Researcher: The target is a Lar family restriction alleviation protein from Gammaproteobacteria: MTNPICPYCESTSELVKGSVIYPKRPDLADLDMYQCAPCSAYVGCHEGTLKPLGRLANAELRQWKMNVHKVFDPLWRSGAMKRGDAYKALAEEMGIERKDCHVGMFSVDQCKQAYAICKKGALIGALVNNMKSKAVAV

The starting minibinder is: MSDLIELALLFLARARKNPGSIDEIADSLLSSKSEEIQSEFRKFFAVFKNYFQNFPEAFTKEGIDKLAKKVLSDEQYERYLRERDQ

Here is the predicted structure of the unmutated complex.
């Protein structure tokens, strides 16, 4: 019934088309999204519905998620590690359960923590250590 | 020096000393290796290059040597020590 409330300013969000938020993405132009323009926050909807996927995410949270994906995802997208092993290593360094370790659901603080873990090279060490195990198998 | 892990550690040790030459260092280390080794190393090279470009301070001599000691056999580690500075 009512549009979701922006968690940053507490205003009611507006339903807009994806073209408003992603003007350079024609493939997204027809998506339904809830936006709080003053806070630069938005969230999409469940496929085929107007039900919001969750809370609006502001520009800071979206940027931090992107920062983390940029430095974390190559570990497994490159084929150097399995995706599950990469996430297991990250969860261990963060001190959280693997089931809770999903970058897309991280808070800003969790993104900063994950980024700092990557920055100090801890996951490079995990990658190299994992190579030792695979080298034995071959 | 056919072990992929030894090759990766040697690359890291040389790349930190010559950040402007990481592609050339990789090419030199791979020039005599099988196609299989080159293909597998390319996956690790993509990761290392990304991290080196974003976080060069993470690649200290002490840190790389410690990692090498931890993951290499004694024989591999002694070979690494002889070759890391070449």
């Amino acid at each position: 019934m009512t549009n979701p409330i922006c968690p940053y300013c507490e205003s009611t969000s507006e339903l807009v088309k994806g073209s408003v938020i992603y003007p350079k993405r024609p493939d997204l132009a027809d998506l339904d999204m809830y936006q709080c323009a003053p806070c630069s926050a938005y969230v999409g909807c469940h496929e085929g519905t107007l039900k919001p996927l969750g809370r609006l995410a502001n520009a800071e949270l979206r940027q931090w998620k992107m920062n983390v994906h940029k430095v974390f995802d190559p570990l497994w997208r490159s084929g150097a590690m399995k995706r599950g092993d990469a996430y297991k290593a990250l969860a261990e360094e963060m001190g959280i359960e693997r089931k809770d370790c999903h970058v897309g659901m991280f808070s800003v603080d969790q993104c900063k923590q994950a980024y700092a873990i990557c920055k100090k090279g801890a996951l490079i060490g995990a990658l190299v250590n994992n190579m030792k195990s695979k080298a034995v198998a071959v | 020096m056919s072990d992929l892990i030894e090759l990766a550690l040697l690359f890291l040790a040389r790349a930190r000393k010559n950040p402007g030459s990481i592609d050339e260092i990789a090419d030199s280390l791979l020039s005599s290796k099988s196609e299989e080794i080159q293909s597998e190393f390319r996956k690790f090279f993509a990761v290392f290059k990304n991290y080196f470009q974003n976080f060069p301070e993470a690649f200290t001599k002490e840190g790389i040597d410690k990692l090498a000691k931890k993951v290499l056999s004694d024989e591999q580690y002694e070979r690494y020590l002889r070759e890391r500075d070449q």

How does it sit?

Modeller: All structures and binding changes here are computed predictions, not measurements. The binder's first helix lies against target Val128, Met131 and Lys132. Its third helix spans target Val71, Leu75, Ala80 and Leu127, the following loop reaches target Tyr115 and Lys119, and its fourth helix meets target Gly125 and Asn129.

Researcher: Binder Tyr51 hydrogen-bonds to the target's Val71 backbone, and binder Ala58 touches target Lys120. Would you expect p.Tyr51Leu/p.Ala58Asp to help engagement?

Modeller: No, it is predicted to hinder engagement severely. The mutant has no reliable placement, so contacts cannot explain why.

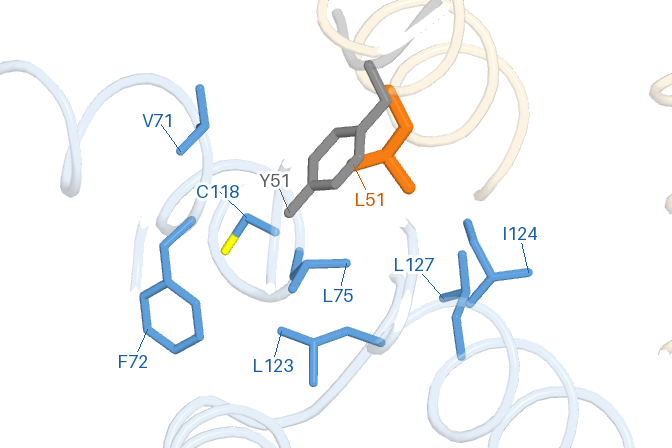
p.Tyr51Leu near target Val71, Cys118 and Ile124, with the old side chain gray, the new one orange and target residues blue. Each close-up shows one of several predicted models, with close polar atoms joined by dashes; a bond that most other predictions lack is treated as absent in the text.

Researcher: Binder Phe44 meets target Leu127 and Met131, and the binder's own Val71 meets target Asn129. Is p.Phe44Tyr/p.Val71Tyr worth it?

Modeller: Probably, yes. A gain is predicted, making this the running best. Binder Tyr44 keeps those contacts and hydrogen-bonds to the target's Asn130 and Ala80 backbone, while binder Tyr71 spreads over target Val128, Asn129 and Lys132. Either the added bonds or the broader coverage could be responsible.

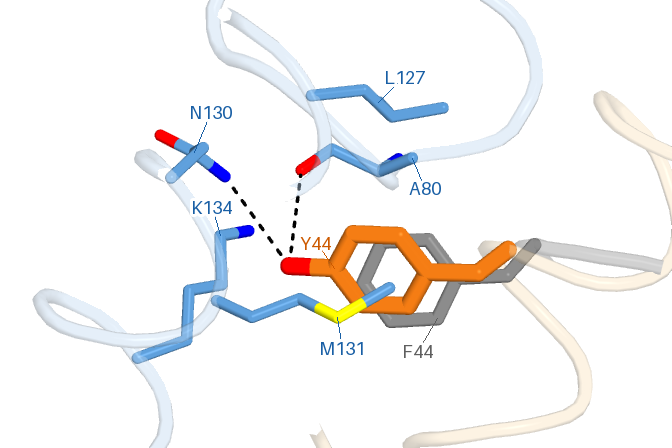
p.Phe44Tyr among target Ala80, Leu127, Asn130 and Met131.

Researcher: Binder Glu40 now touches target Lys134, and binder Ala58 skims target Cys118 through Gly121. How does p.Glu40Gln/p.Ala58Tyr affect recognition?

Modeller: Predicted recognition suffers greatly. Binder Tyr58 bonds to the target backbone at Cys118 and Lys119, but binder Gln40 disengages and Tyr44 loses its bond to target Ala80. The bulkier loop may shift the binder's seating.

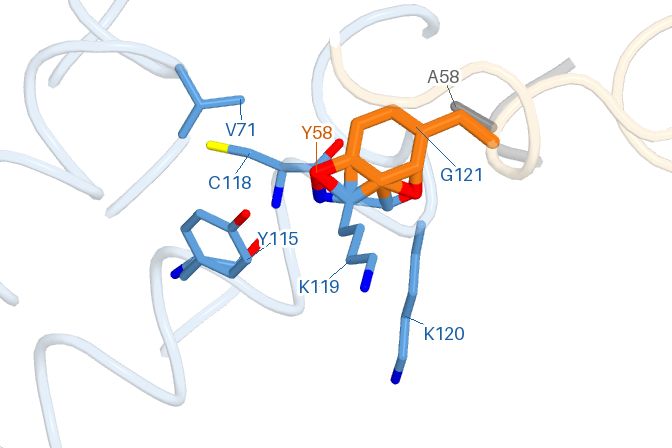
p.Ala58Tyr beside target Cys118 and Lys119.

Researcher: Binder Ile5 contacts target Met131 and Lys132, and binder Leu67 contacts target Gly125. Does p.Ile5Met/p.Leu67Val retain, exceed or fall short of the running best's binding?

Modeller: It is predicted to retain it, and is not carried forward. Both replacements keep those contacts and reach target Val128, suggesting some freedom among greasy side chains.

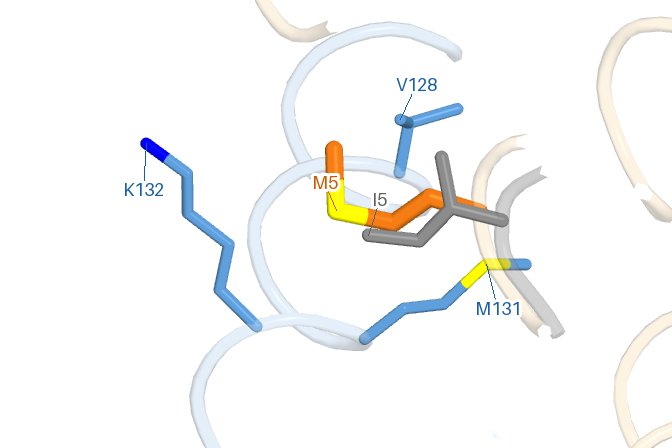
p.Ile5Met with target Val128, Met131 and Lys132.

Researcher: Binder Ala8 rests on target Met131, while binder Asn50 grazes target Lys70, Val71 and Pro74. Should p.Ala8Gly/p.Asn50Phe help engagement?

Modeller: Yes, it is expected to help, and becomes the running best. Binder Phe50 settles against target Val71. Binder Gly8 largely releases target Met131, which binder Phe41 now meets. New nonpolar burial or closer seating could explain the gain, but neither substitution is isolated.

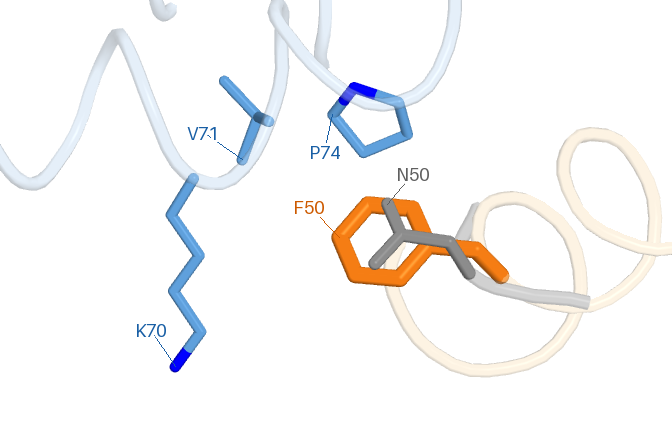
p.Asn50Phe near target Lys70, Val71 and Pro74.

Researcher: Binder Ser31 has no stable target contact, and Tyr51 still bonds to the target's Val71 backbone. Is p.Ser31Ala/p.Tyr51Leu worthwhile?

Modeller: Probably not; binding is predicted to fall. Binder Ala31 stays unengaged and Leu51 only brushes target Ile124. Leucine has no hydroxyl to offer the backbone, a plausible cause.

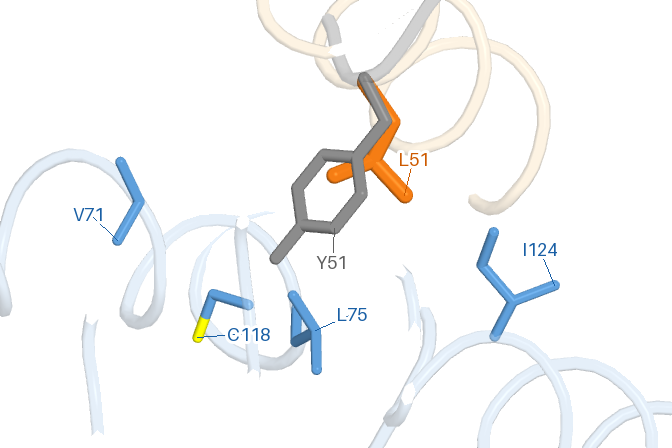
p.Tyr51Leu among target Val71, Leu75 and Ile124.

Researcher: Binder Leu9 touches target Val128, and binder Val47 nestles against target Leu75 and Leu127. What does p.Leu9Tyr/p.Val47Ala do to recognition?

Modeller: Modelled recognition suffers badly. Binder Tyr9 still meets target Val128, but binder Ala47 loses target Leu75 and hardly reaches Leu127, probably leaving a hydrophobic patch underfilled.

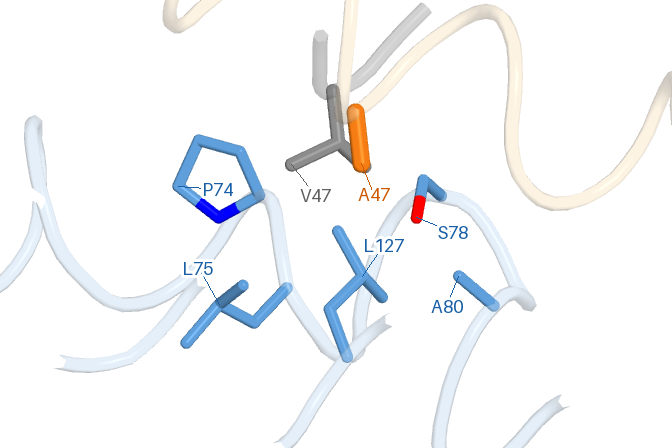
p.Val47Ala beside target Leu75 and Leu127.

Researcher: Binder Glu40 forms a salt bridge with target Lys134, and binder Phe48 covers target Leu127 and Met131. How does p.Glu40Leu/p.Phe48Val compare with the running best?

Modeller: Its predicted binding falls far short. In the binder, Leu40 cannot pair charges, Val48 loses steady contact, and Tyr44 leaves target Ala80. Both electrostatic and packing losses may contribute.

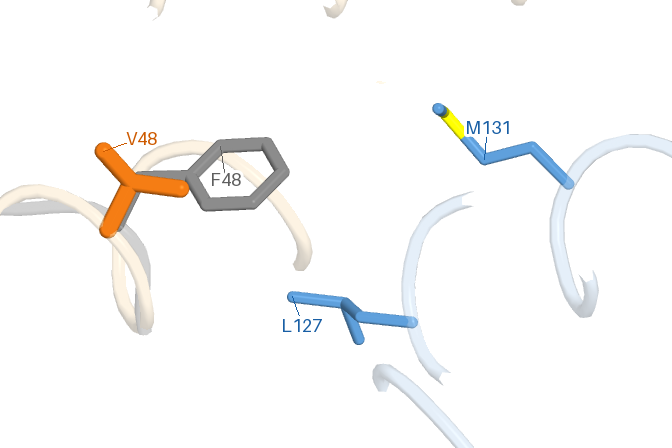
p.Phe48Val with target Leu127 and Met131.

Researcher: Binder Ser2 skims target Val136 and Val138, and binder Gln76 has no lasting contact. Would p.Ser2Lys/p.Gln76Glu help engagement?

Modeller: No, computed engagement seems unaffected, so the running best stands. Neither new residue holds the target, so these charges probably lie too far out to matter.

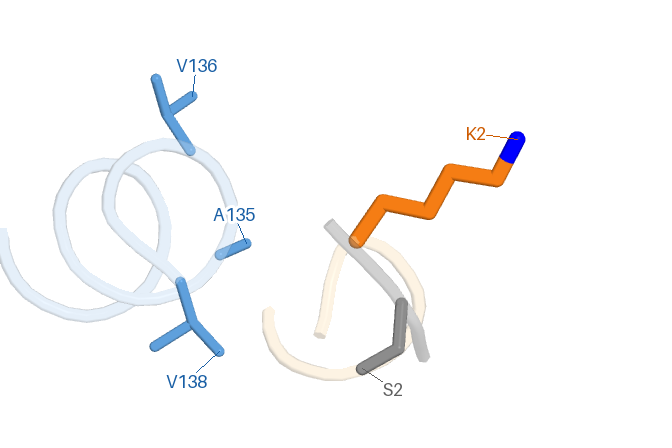
p.Ser2Lys near target Ala135, Val136 and Val138.

Researcher: Binder Leu9 leans on target Val128, and binder Phe41 on target Met131. Is p.Leu9Ile/p.Phe41Asp worth making?

Modeller: Probably not; weaker binding is predicted. Both contacts disappear. Aspartate is a poor partner for methionine, and isoleucine branches differently from leucine, so either could be at fault.

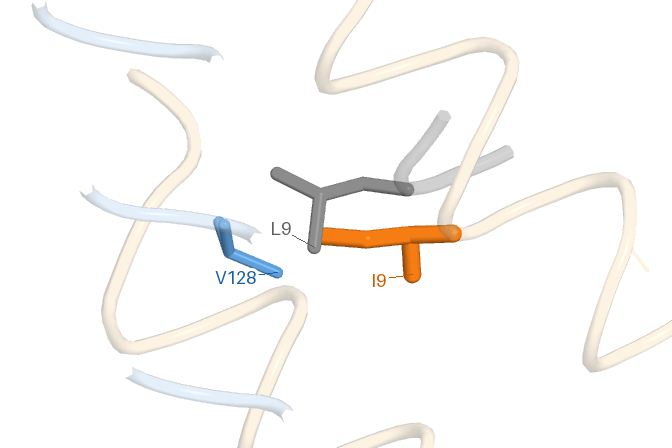
p.Leu9Ile beside target Val128.

Researcher: Binder Tyr51 bonds to the target's Val71 backbone, and binder Tyr71 covers target Val128 and Asn129. How does recognition respond to p.Tyr51Ala/p.Tyr71Thr?

Modeller: It is predicted to suffer greatly. Binder Ala51 merely grazes target Ile124, and binder Thr71 scarcely reaches its predecessor's partners. Both side chains seem too short to bridge the gap.

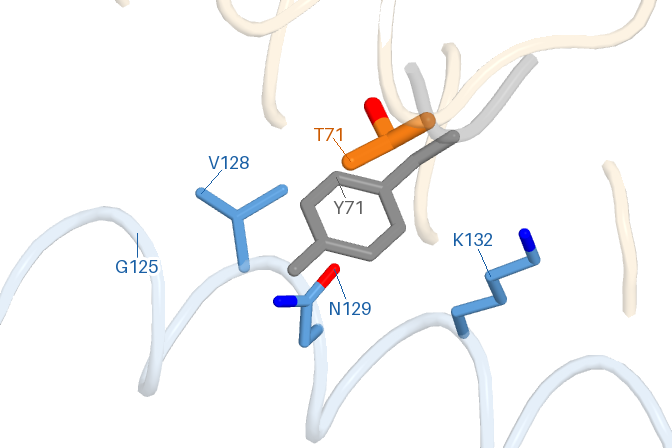
p.Tyr71Thr with target Val128, Asn129 and Lys132.

Researcher: Binder Ile5 meets target Val128, Met131 and Lys132, and binder Ile37 meets target Val136. Does p.Ile5Leu/p.Ile37Thr match, beat or trail the running best?

Modeller: It roughly matches it in predicted binding, without replacing it. Binder Leu5 keeps target Val128 and Lys132, while binder Thr37 lets go, suggesting that the contact at that position is dispensable.

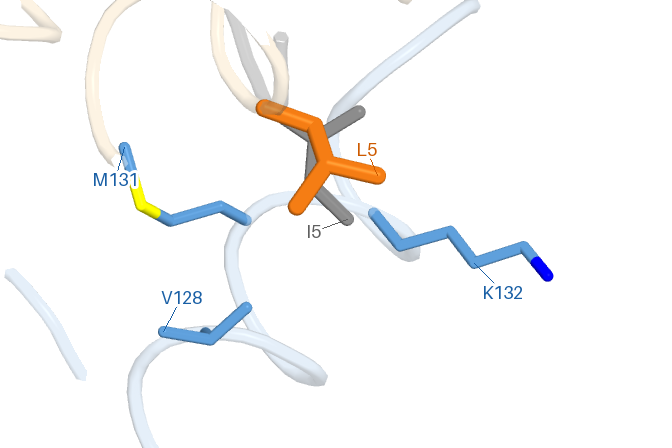
p.Ile5Leu near target Val128, Met131 and Lys132.

Researcher: Binder Ile37 touches target Val136, and binder Phe59 lies against target Ile124. Would you expect p.Ile37Val/p.Phe59Gly to help?

Modeller: No, it is expected to hinder engagement. Binder Val37 keeps its contact, while Gly59 trades ring packing for a backbone hydrogen bond with target Lys120. Glycine may also loosen the loop, since neighbouring contacts slip.

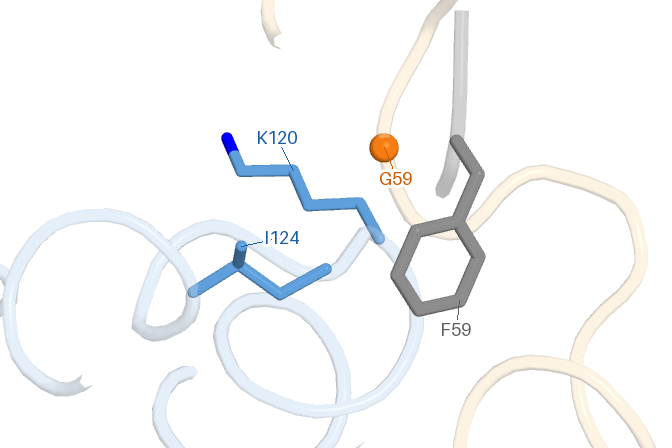
p.Phe59Gly beside target Lys120 and Ile124.

Researcher: Binder Glu36 touches target Val136, and binder Phe55 sits among target Val71, Tyr115 and Lys119. Is p.Glu36Leu/p.Phe55Arg worth it?

Modeller: Probably not; a large drop is predicted. Binder Leu36 preserves its contact, but Arg55 keeps only target Lys119. A positive charge likely suits this greasy, lysine-flanked patch poorly.

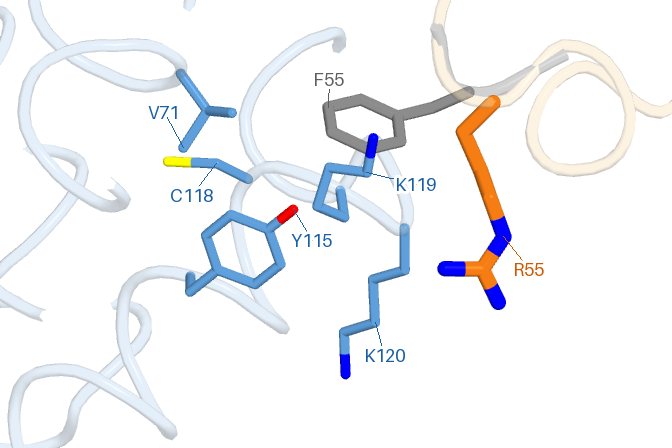
p.Phe55Arg among target Val71, Tyr115 and Lys119.

Researcher: With binder Ile5 on target Val128, Met131 and Lys132, and binder Phe59 on target Ile124, how does p.Ile5Tyr/p.Phe59Asn affect recognition?

Modeller: Predicted recognition suffers sharply. Binder Tyr5 loses target Val128, and binder Asn59 hardly meets target Ile124. Reduced hydrophobic packing at either site may be responsible.

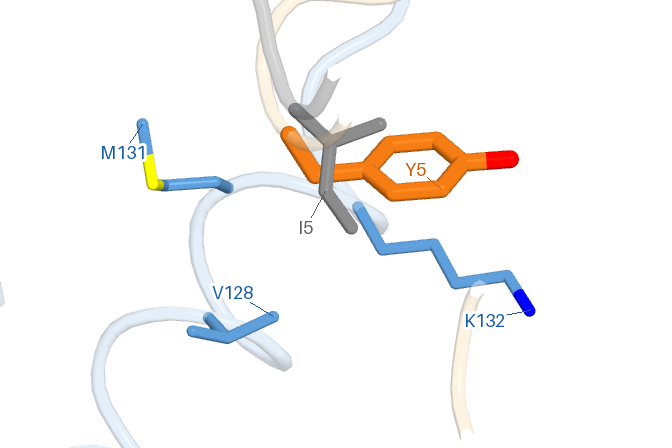
p.Ile5Tyr with target Val128, Met131 and Lys132.

Researcher: Binder Lys43 lies along target Gly79 and Ala80, and binder Phe59 against target Ile124. Where does p.Lys43Leu/p.Phe59Tyr stand against the running best?

Modeller: It falls short in predicted binding. Binder Leu43 keeps only target Ala80, and binder Tyr59 still meets target Ile124. Shorter reach or an awkwardly buried hydroxyl might matter, but the contacts leave this unsettled.

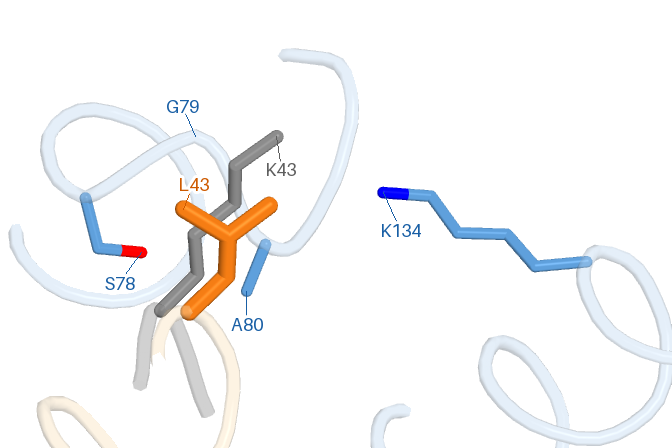
p.Lys43Leu near target Gly79 and Ala80.

Researcher: Binder Ile37 contacts target Val136, and binder Glu57 brushes target Lys119. Should p.Ile37Trp/p.Glu57Gln help engagement?

Modeller: No, modelled engagement looks unchanged, and neither substitution is kept. Both contacts persist much as before, suggesting tolerant edge positions.

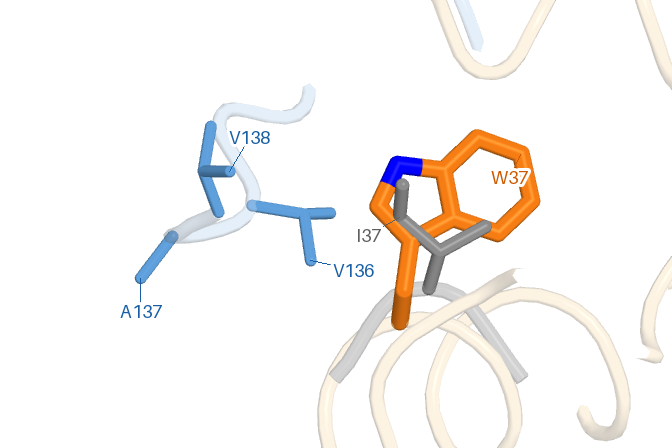
p.Ile37Trp beside target Val136, Ala137 and Val138.

Researcher: Which design is best overall?

Modeller: The one carrying p.Ala8Gly/p.Phe44Tyr/p.Asn50Phe/p.Val71Tyr, with a confidently modelled interface and far better predicted binding than the start: MSDLIELGLLFLARARKNPGSIDEIADSLLSSKSEEIQSEFRKYFAVFKFYFQNFPEAFTKEGIDKLAKKYLSDEQYERYLRERDQ

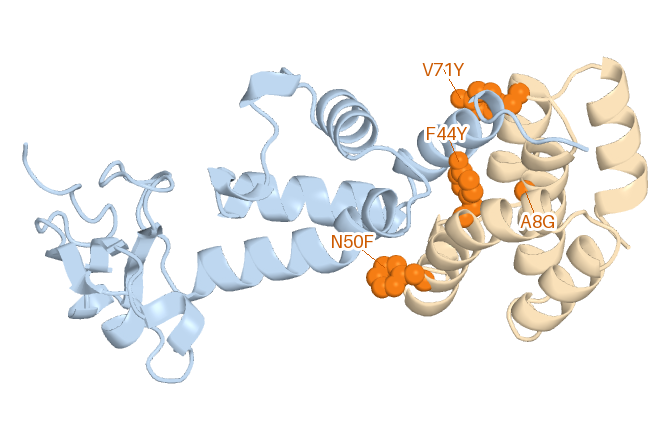
The whole final complex, with the target pale blue, the binder pale orange and side chains that differ from the start as orange spheres.

Researcher: What does this target want from a binder?

Modeller: The predictions favor broad hydrophobic coverage with well-placed polar links, though paired substitutions leave individual roles inferred. On the binder, that means Val47 against target Leu75 and Leu127, Phe41 and Phe48 around target Met131, and aliphatic residues at binder positions 5 and 9 against target Val128. Binder aromatics are favored at 50 and 55 by target Val71, at 59 by target Ile124, and at 71 by target Asn129, with glycine accommodated at binder position 8.

The favored polar links run from binder Tyr44 to the target's Asn130 and Ala80 backbone, from binder Tyr51 to the target's Val71 backbone, and from binder Glu40 to target Lys134. Binder positions 2, 37, 57 and 76 appear permissive. The predictions argue against shrinking the binder's central side chains, putting charges at its positions 41 or 55, or replacing its Ala58 with aspartate or tyrosine.